Edits to a minibinder against a Gemmatimonas SRPBCC domain-containing protein

Target sequence: MELSRIVHAPASAVFRMVNDPTKRDWAPERLYRITSALPPRFARLAFPDGSQAAIAIVRQGNTRTAVSVEHTMLPESVDADVLRRRWNDALAALSEALDSDWG

Starting binder, the first reference: SEEEEITKLVDKILDALEKVPDLNRIILFPFVFELFYAYESKDLDKIKSIGKKVKKAIKEYKKQ

Predicted structure:
């Protein structure tokens, strides 16, 4: 499963939302471990179901960041289309949480 | 150290990608994940190979 979204925030702010265990309400599953990272550019998340998400955080401006997710090792019980929708909602929530100015 | 060389080269490649904002969304994201995998395995030769591909892709983009 792959998904990309533009987030209107700095890359460091996006990484902080992924990395900080107190700021994981945005995530499709908040119970994850970070198994590898190159801050603020990359993080790999391990989920309780044995699946993993690679997150790439690429600057496109001081307050504009491309966030890409590749979620792999899915159990047979996981519907990839349902998971893609959950990630789409999660990245929208991440963007909302980081949107400090609408005007 | 080799770890520092790896990090510096990954940063250099990503810095180059970041300077081409429209291209980053459409053409170069597969390179970003390939680069992440190479970084995780600390495979300097693979990172160099990815860097050459990125440089070529940016050059092709600039030709319009």
């Amino acid at each position: 499963m792959e998904l990309s979204r533009i987030v209107h925030a700095p890359a460091s702010a996006v990484f902080r939302m992924v990395n900080d265990p107190t700021k994981r309400d945005w995530a499709p599953e908040r119970l994850y471990r970070i198994t590898s990272a190159l801050p603020p550019r990359f993080a790999r998340l391990a989920f309780p179901d044995g699946s993993q998400a690679a997150i790439a955080i690429v600057r496109q401006g001081n307050t504009r960041t491309a966030v890409s997710v590749e979620h792999t090792m899915l159990p047979e019980s996981v519907d990839a289309d349902v998971l893609r929708r959950r990630w789409n909602d999660a990245l929208a929530a991440l963007s909302e949480a980081l949107d400090s100015d609408w005007g | 150290s080799e770890e520092e060389e790896i990090t510096k080269l990954v940063d250099k490649i990503l810095d180059a990608l970041e300077k081409v904002p429209d291209l980053n969304r459409i053409i170069l994201f597969p390179f970003v994940f390939e680069l992440f995998y190479a970084y995780e395995s600390k495979d300097l030769d693979k990172i160099k190979s990815i860097g050459k591909k990125v440089k070529k892709a940016i050059k092709e983009y600039k030709k319009q």

All structures and binding changes described here are computed predictions, and none has been measured.

1. F29H/E40W edits the binder's second helix, where F29 grazes target S4 and S68, and E40 hydrogen-bonds to target S36 and forms a salt bridge with R44. The prediction, in short, is much worse. H29 gains hydrogen bonds to target E2 and S4, but W40 merely rests against S36 and R44. Either the loss of both polar links at 40 or the more polar ring at 29 could be responsible.

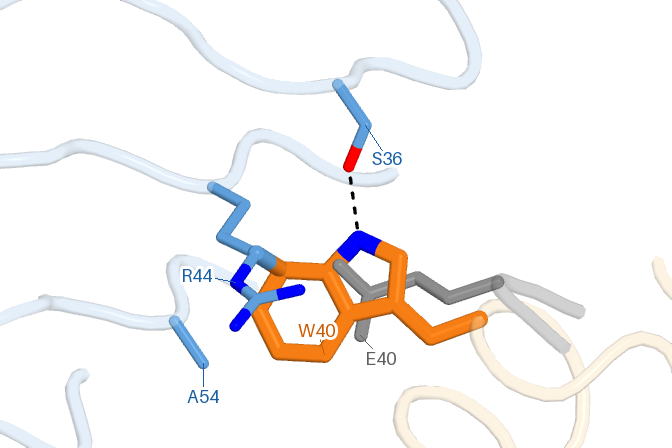
E40W beside target S36, R44 and A54, with the old side chain gray, the new one orange and target residues blue. Throughout, dashed lines are the polar contacts of just the one model drawn; some don't hold up in repeat predictions, and the text doesn't count them.

2. R25L/E40D replaces R25, which only brushes target I6 from the second helix, and shortens the acid that engages target S36 and R44. This mutant is a stronger predicted binder than the reference. L25 packs against target I6 and A66, D40 keeps both polar links, and binder F29 gains contact with target A56 and V67. Leucine probably suits this nonpolar patch better than arginine, although the edits are not tested separately. Both carry forward as the new reference.

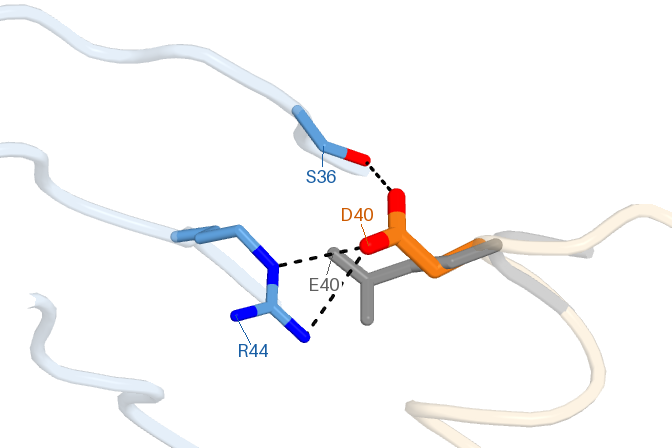
E40D with target S36 and R44.

3. L14M/D15E edits the first helix, where L14 lies against target R41 and F42, and D15 pairs with R41. It is expected to weaken binding. M14 trades target F42 for V58, E15 loses the salt bridge, and binder E18 and L28 slip off V58. Both edits conserve chemistry, so side-chain shape and reach appear to matter here.

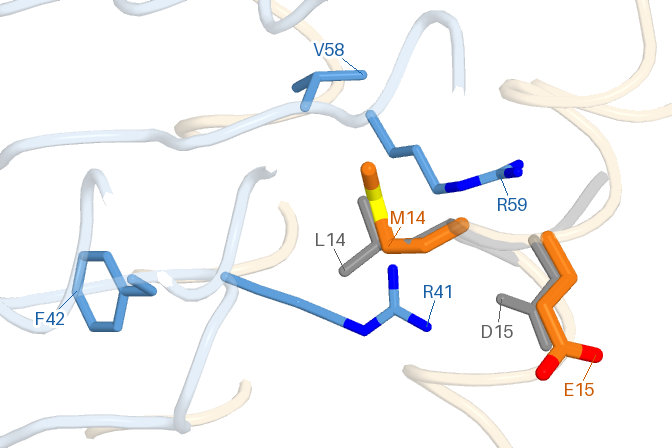
L14M/D15E with target R41, F42, V58 and R59.

4. I6R/L25D/P30S changes binder I6 and P30, neither in steady contact with the target, and L25, which covers target I6 and A66. In a word, the prediction is worse. R6 and S30 remain out of contact, while D25 only skims target Q60. Swapping hydrophobic packing for a charge at 25 is the simplest explanation, though the other edits could affect the binder's fold.

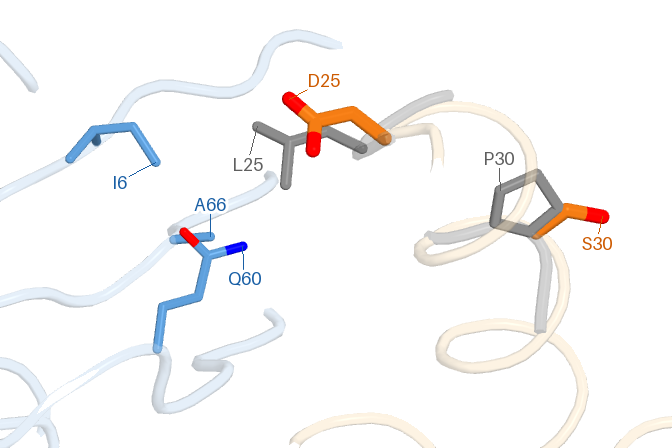
L25D/P30S with target I6, Q60 and A66.

5. D15Y/F36D replaces D15, a partner of target R41, and F36, which sits on target F42, A43, R44 and A54 from the second helix. The mutant is a far weaker predicted binder. It cannot be placed reliably on the target, so its contacts are unknown. Removing a salt bridge and putting a charge on a largely nonpolar patch are both plausible causes.

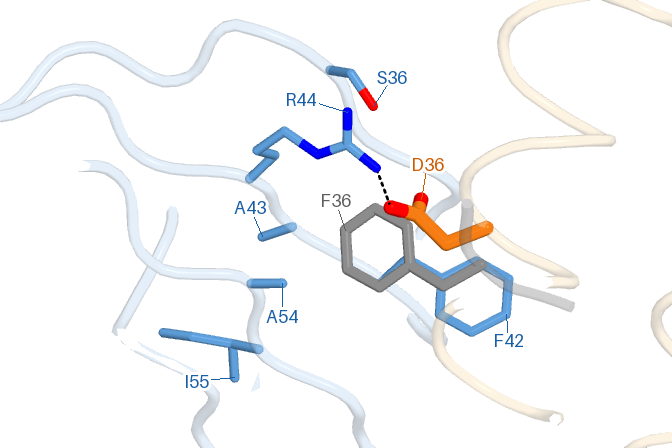
F36D with target S36, F42, A43, R44, A54 and I55.

6. E18Y/L25F alters L25, on target I6 and A66, and E18 in the first helix. In the reference, E18 forms salt bridges with target R41 and R59, packs against V58 and R59, and hydrogen-bonds to the R59 backbone. The pair is expected to weaken binding sharply. F25 keeps leucine's partners, whereas Y18 retains only target V58. The lost polar network is the likelier cause.

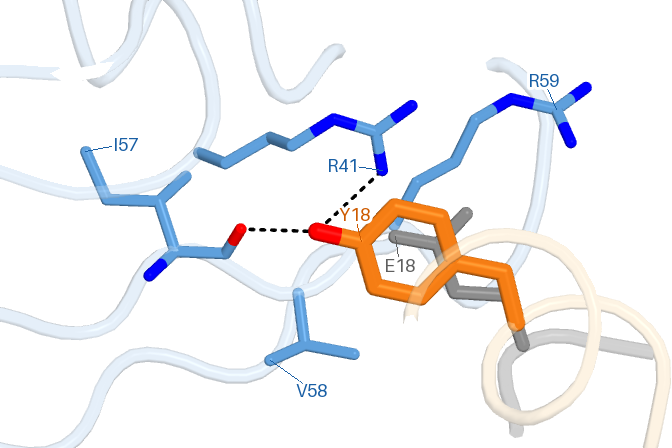
E18Y with target R41, I57, V58 and R59.

7. Y39F/D40N edits neighbors in the second helix: Y39 touches target L38, and D40 links to target S36 and R44. The one-word prediction is neutral. F39 still meets L38, and N40 keeps the S36 hydrogen bond without the salt bridge. Unless the edits offset each other, neither the hydroxyl at 39 nor the charge at 40 seems essential. The reference stays.

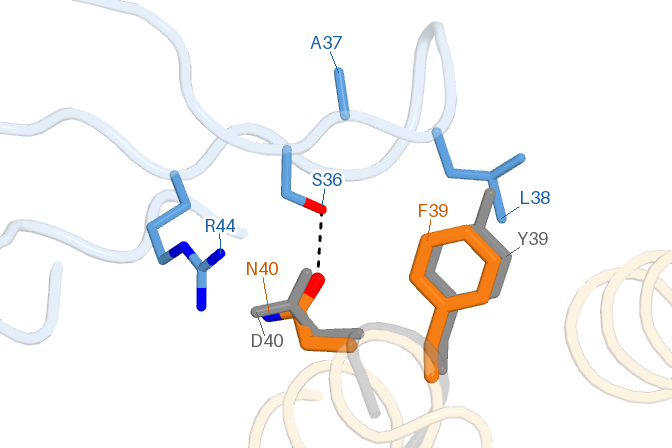
Y39F/D40N with target S36, A37, L38 and R44.

8. E18D/F36Q/Y39F changes the acid between target R41 and R59, the ring on target F42, A43, R44 and A54, and the tyrosine on target L38. The result is modelled as a much weaker binder. D18 reaches only R41. Q36 keeps F42 and A54 and hydrogen-bonds to the A43 backbone, while F39 stays on L38. Aspartate may be too short to span both arginines, but this mutant alone cannot clear F36Q.

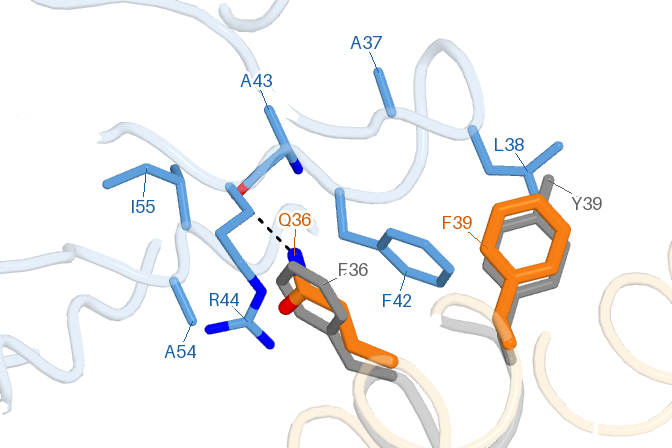
F36Q/Y39F with target A37, L38, F42, A43, R44, A54 and I55.

9. E18R/L35E replaces the same bridging glutamate and L35, which lightly contacts target F42 from the second helix. It is expected to reduce binding greatly. R18 lies against target R59 and Q60, bringing two positive charges together, and E35 makes no steady contact. Binder L28 and V32 also lose target V58. Repulsion probably contributes, and a charge at 35 may disturb the binder's own packing.

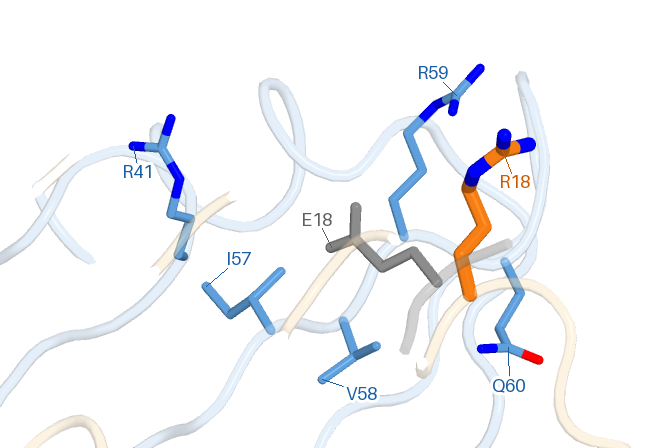
E18R with target R41, I57, V58, R59 and Q60.

10. N24D/L28K/F36Q changes N24, a loop residue with no steady target contact, L28, which packs against target V58 from the second helix, and F36, on the patch around target F42. The prediction comes down to little change. D24 stays out of contact, K28 grazes target V58 and Q60, and Q36 again hydrogen-bonds to the target A43 backbone. That bond may compensate for the lost ring, making E18D the main suspect in mutant 8. Nothing is carried forward.

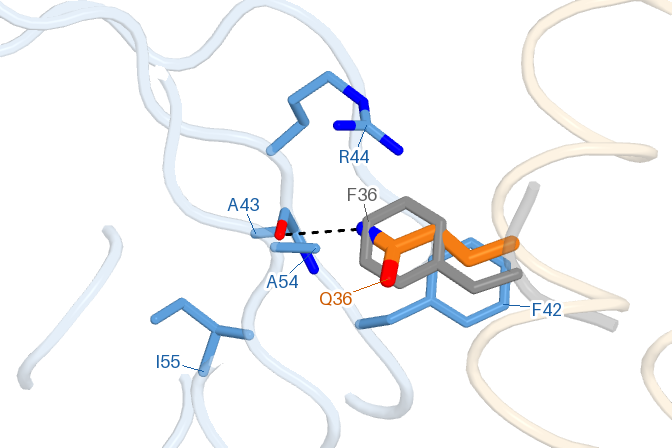
F36Q with target F42, A43, R44, A54 and I55.

11. L14W/F29L swaps L14, on target R41 and F42, and F29, which spreads across target S4, A56, V58, A66, V67 and S68. This mutant is a far weaker predicted binder. W14 adds target A56, V58 and a hydrogen bond to the I57 backbone, but L29 only brushes S4 and S68. Leucine likely cannot cover this stretch of sheet, and tryptophan may crowd its neighbors, since binder L28 leaves V58.

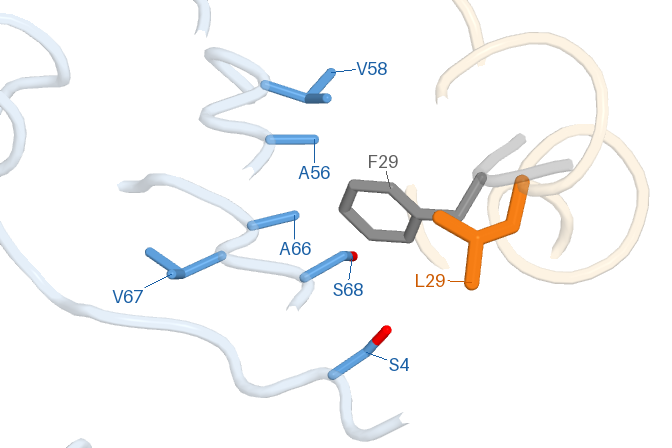
F29L with target S4, A56, V58, A66, V67 and S68.

12. L14F/L25I replaces the leucine on target R41 and F42 and the leucine on target I6 and A66. It is expected to weaken binding. F14 adds target V58, and I25 shifts to V58 and Q60, abandoning leucine's patch. All three replacements at 14 so far reach V58 while binder L28 loses it, which suggests crowding, though each comes with another edit.

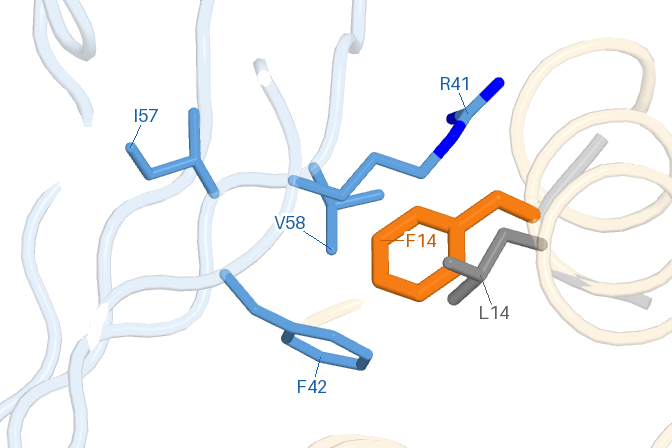
L14F with target R41, F42, I57 and V58.

13. D11Y/F33Y/D40W edits D11, which pairs with target R41 from the first helix, F33, which covers target A54, A56, S68, V69 and E70 from the second, and D40, linked to target S36 and R44. Put briefly, the prediction is much worse. Y11 packs against target L38 and R41 and hydrogen-bonds to the P39 backbone. Y33 hydrogen-bonds to S68 but loses its other partners, and W40 touches only R44. The new bonds apparently cannot offset two lost salt bridges and the reduced packing at 33.

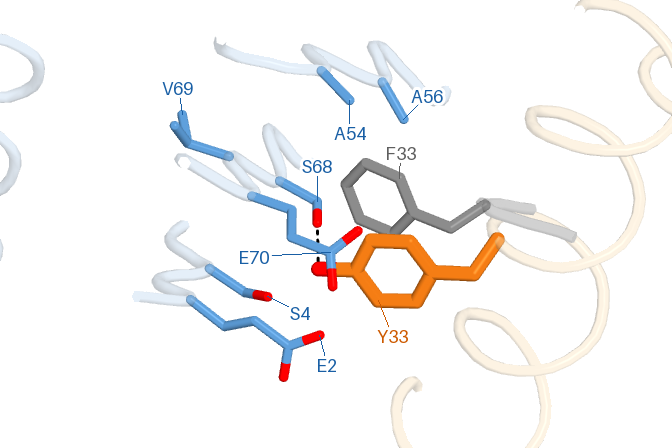
F33Y with target E2, S4, A54, A56, S68, V69 and E70.

14. D11N/F36Q/Y39F changes the aspartate paired with target R41, the ring on the target F42 patch and the tyrosine on target L38. The mutant is a stronger predicted binder than the reference. N11 hydrogen-bonds to R41, Q36 bonds to the target A43 backbone, and F39 covers both L38 and F42. Binder V32 and F33 gain target A56 and E2, respectively. Closer seating on the sheet may explain the gain, but no single edit can be credited. Mutant 8 shares two of these edits, which further implicates its E18D. All three carry forward as the new reference.

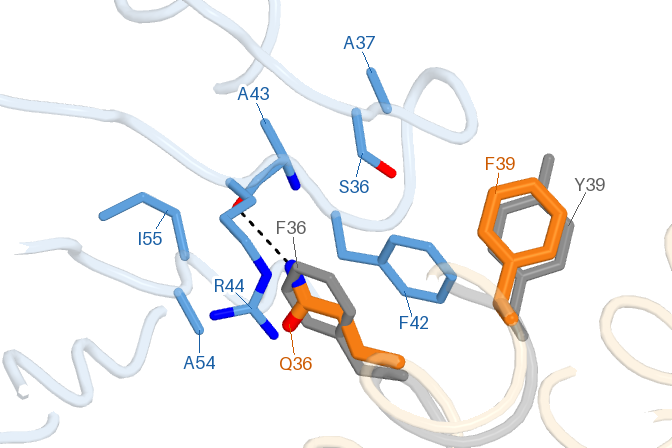
F36Q/Y39F with target S36, A37, F42, A43, R44, A54 and I55.

15. E18F/F39L replaces E18, which engages target R41, V58 and R59, and F39, on target L38 and F42. It is expected to weaken binding severely. No trustworthy complex emerges, so there are no contacts to compare. The result matches the other mutants lacking glutamate at 18, although the smaller side chain at 39 may contribute.

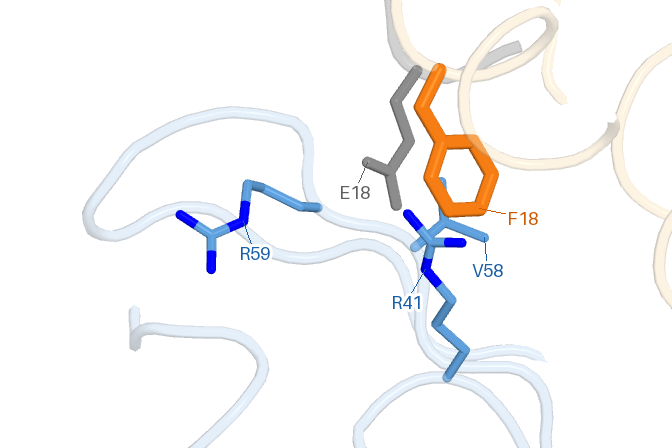
E18F with target R41, V58 and R59.

16. T7V/P21E changes T7, which skims target L38 from the first helix, and P21, a loop residue with no steady target contact. In a word, the prediction is neutral. V7 likewise skims L38 and E21 stays out of contact, so both positions seem peripheral. The reference stays.

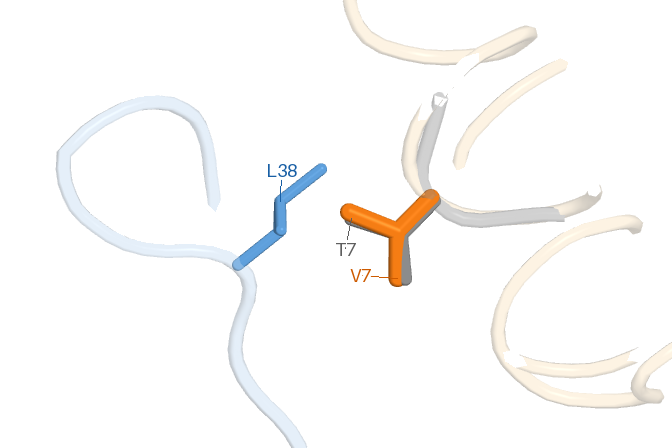
T7V with target L38.

The best design is mutant 14, which carries D11N/R25L/F36Q/Y39F/E40D. It has a confidently modelled interface and is predicted to bind far better than the starting binder.

Final sequence: SEEEEITKLVNKILDALEKVPDLNLIILFPFVFELQYAFDSKDLDKIKSIGKKVKKAIKEYKKQ

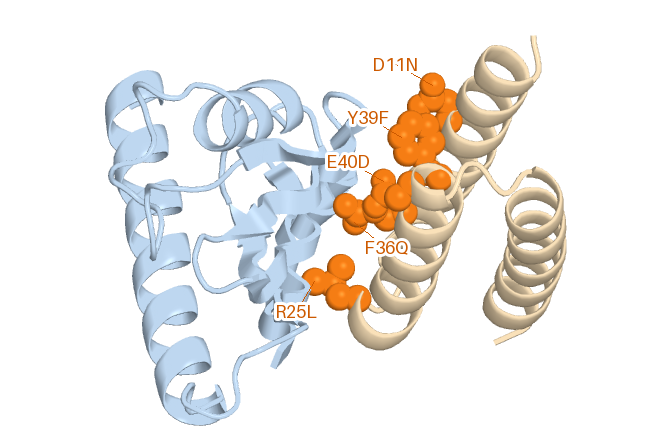
The whole final complex, with the target pale blue, the binder pale orange and side chains that differ from the start as orange spheres.

Against this target, the predictions favor hydrophobic coverage of the sheet, flanked by polar links to its arginines. In the binder's second helix, they favor phenylalanine at 29 and 33 over the surface around target A56 and S68, leucine at 25 by target A66, and V32 on target A56 and V58. Position 36 accepts phenylalanine or a glutamine that bonds to the target A43 backbone. An aromatic ring suits 39, by target L38 and F42, and a small polar residue that bonds to target S36 suits 40.

In the first helix, they favor glutamate at 18, reaching both target R41 and R59, with aspartate at 15 and asparagine or aspartate at 11 also engaging R41. V10 and L14 supply packing around target F42.

The predictions argue against replacing E18, F29 or F33, enlarging L14, placing aspartate at 25 or 36, or using tryptophan at 40. Because every mutant combines edits, these preferences are inferences, firmest where several mutants agree, as at position 18.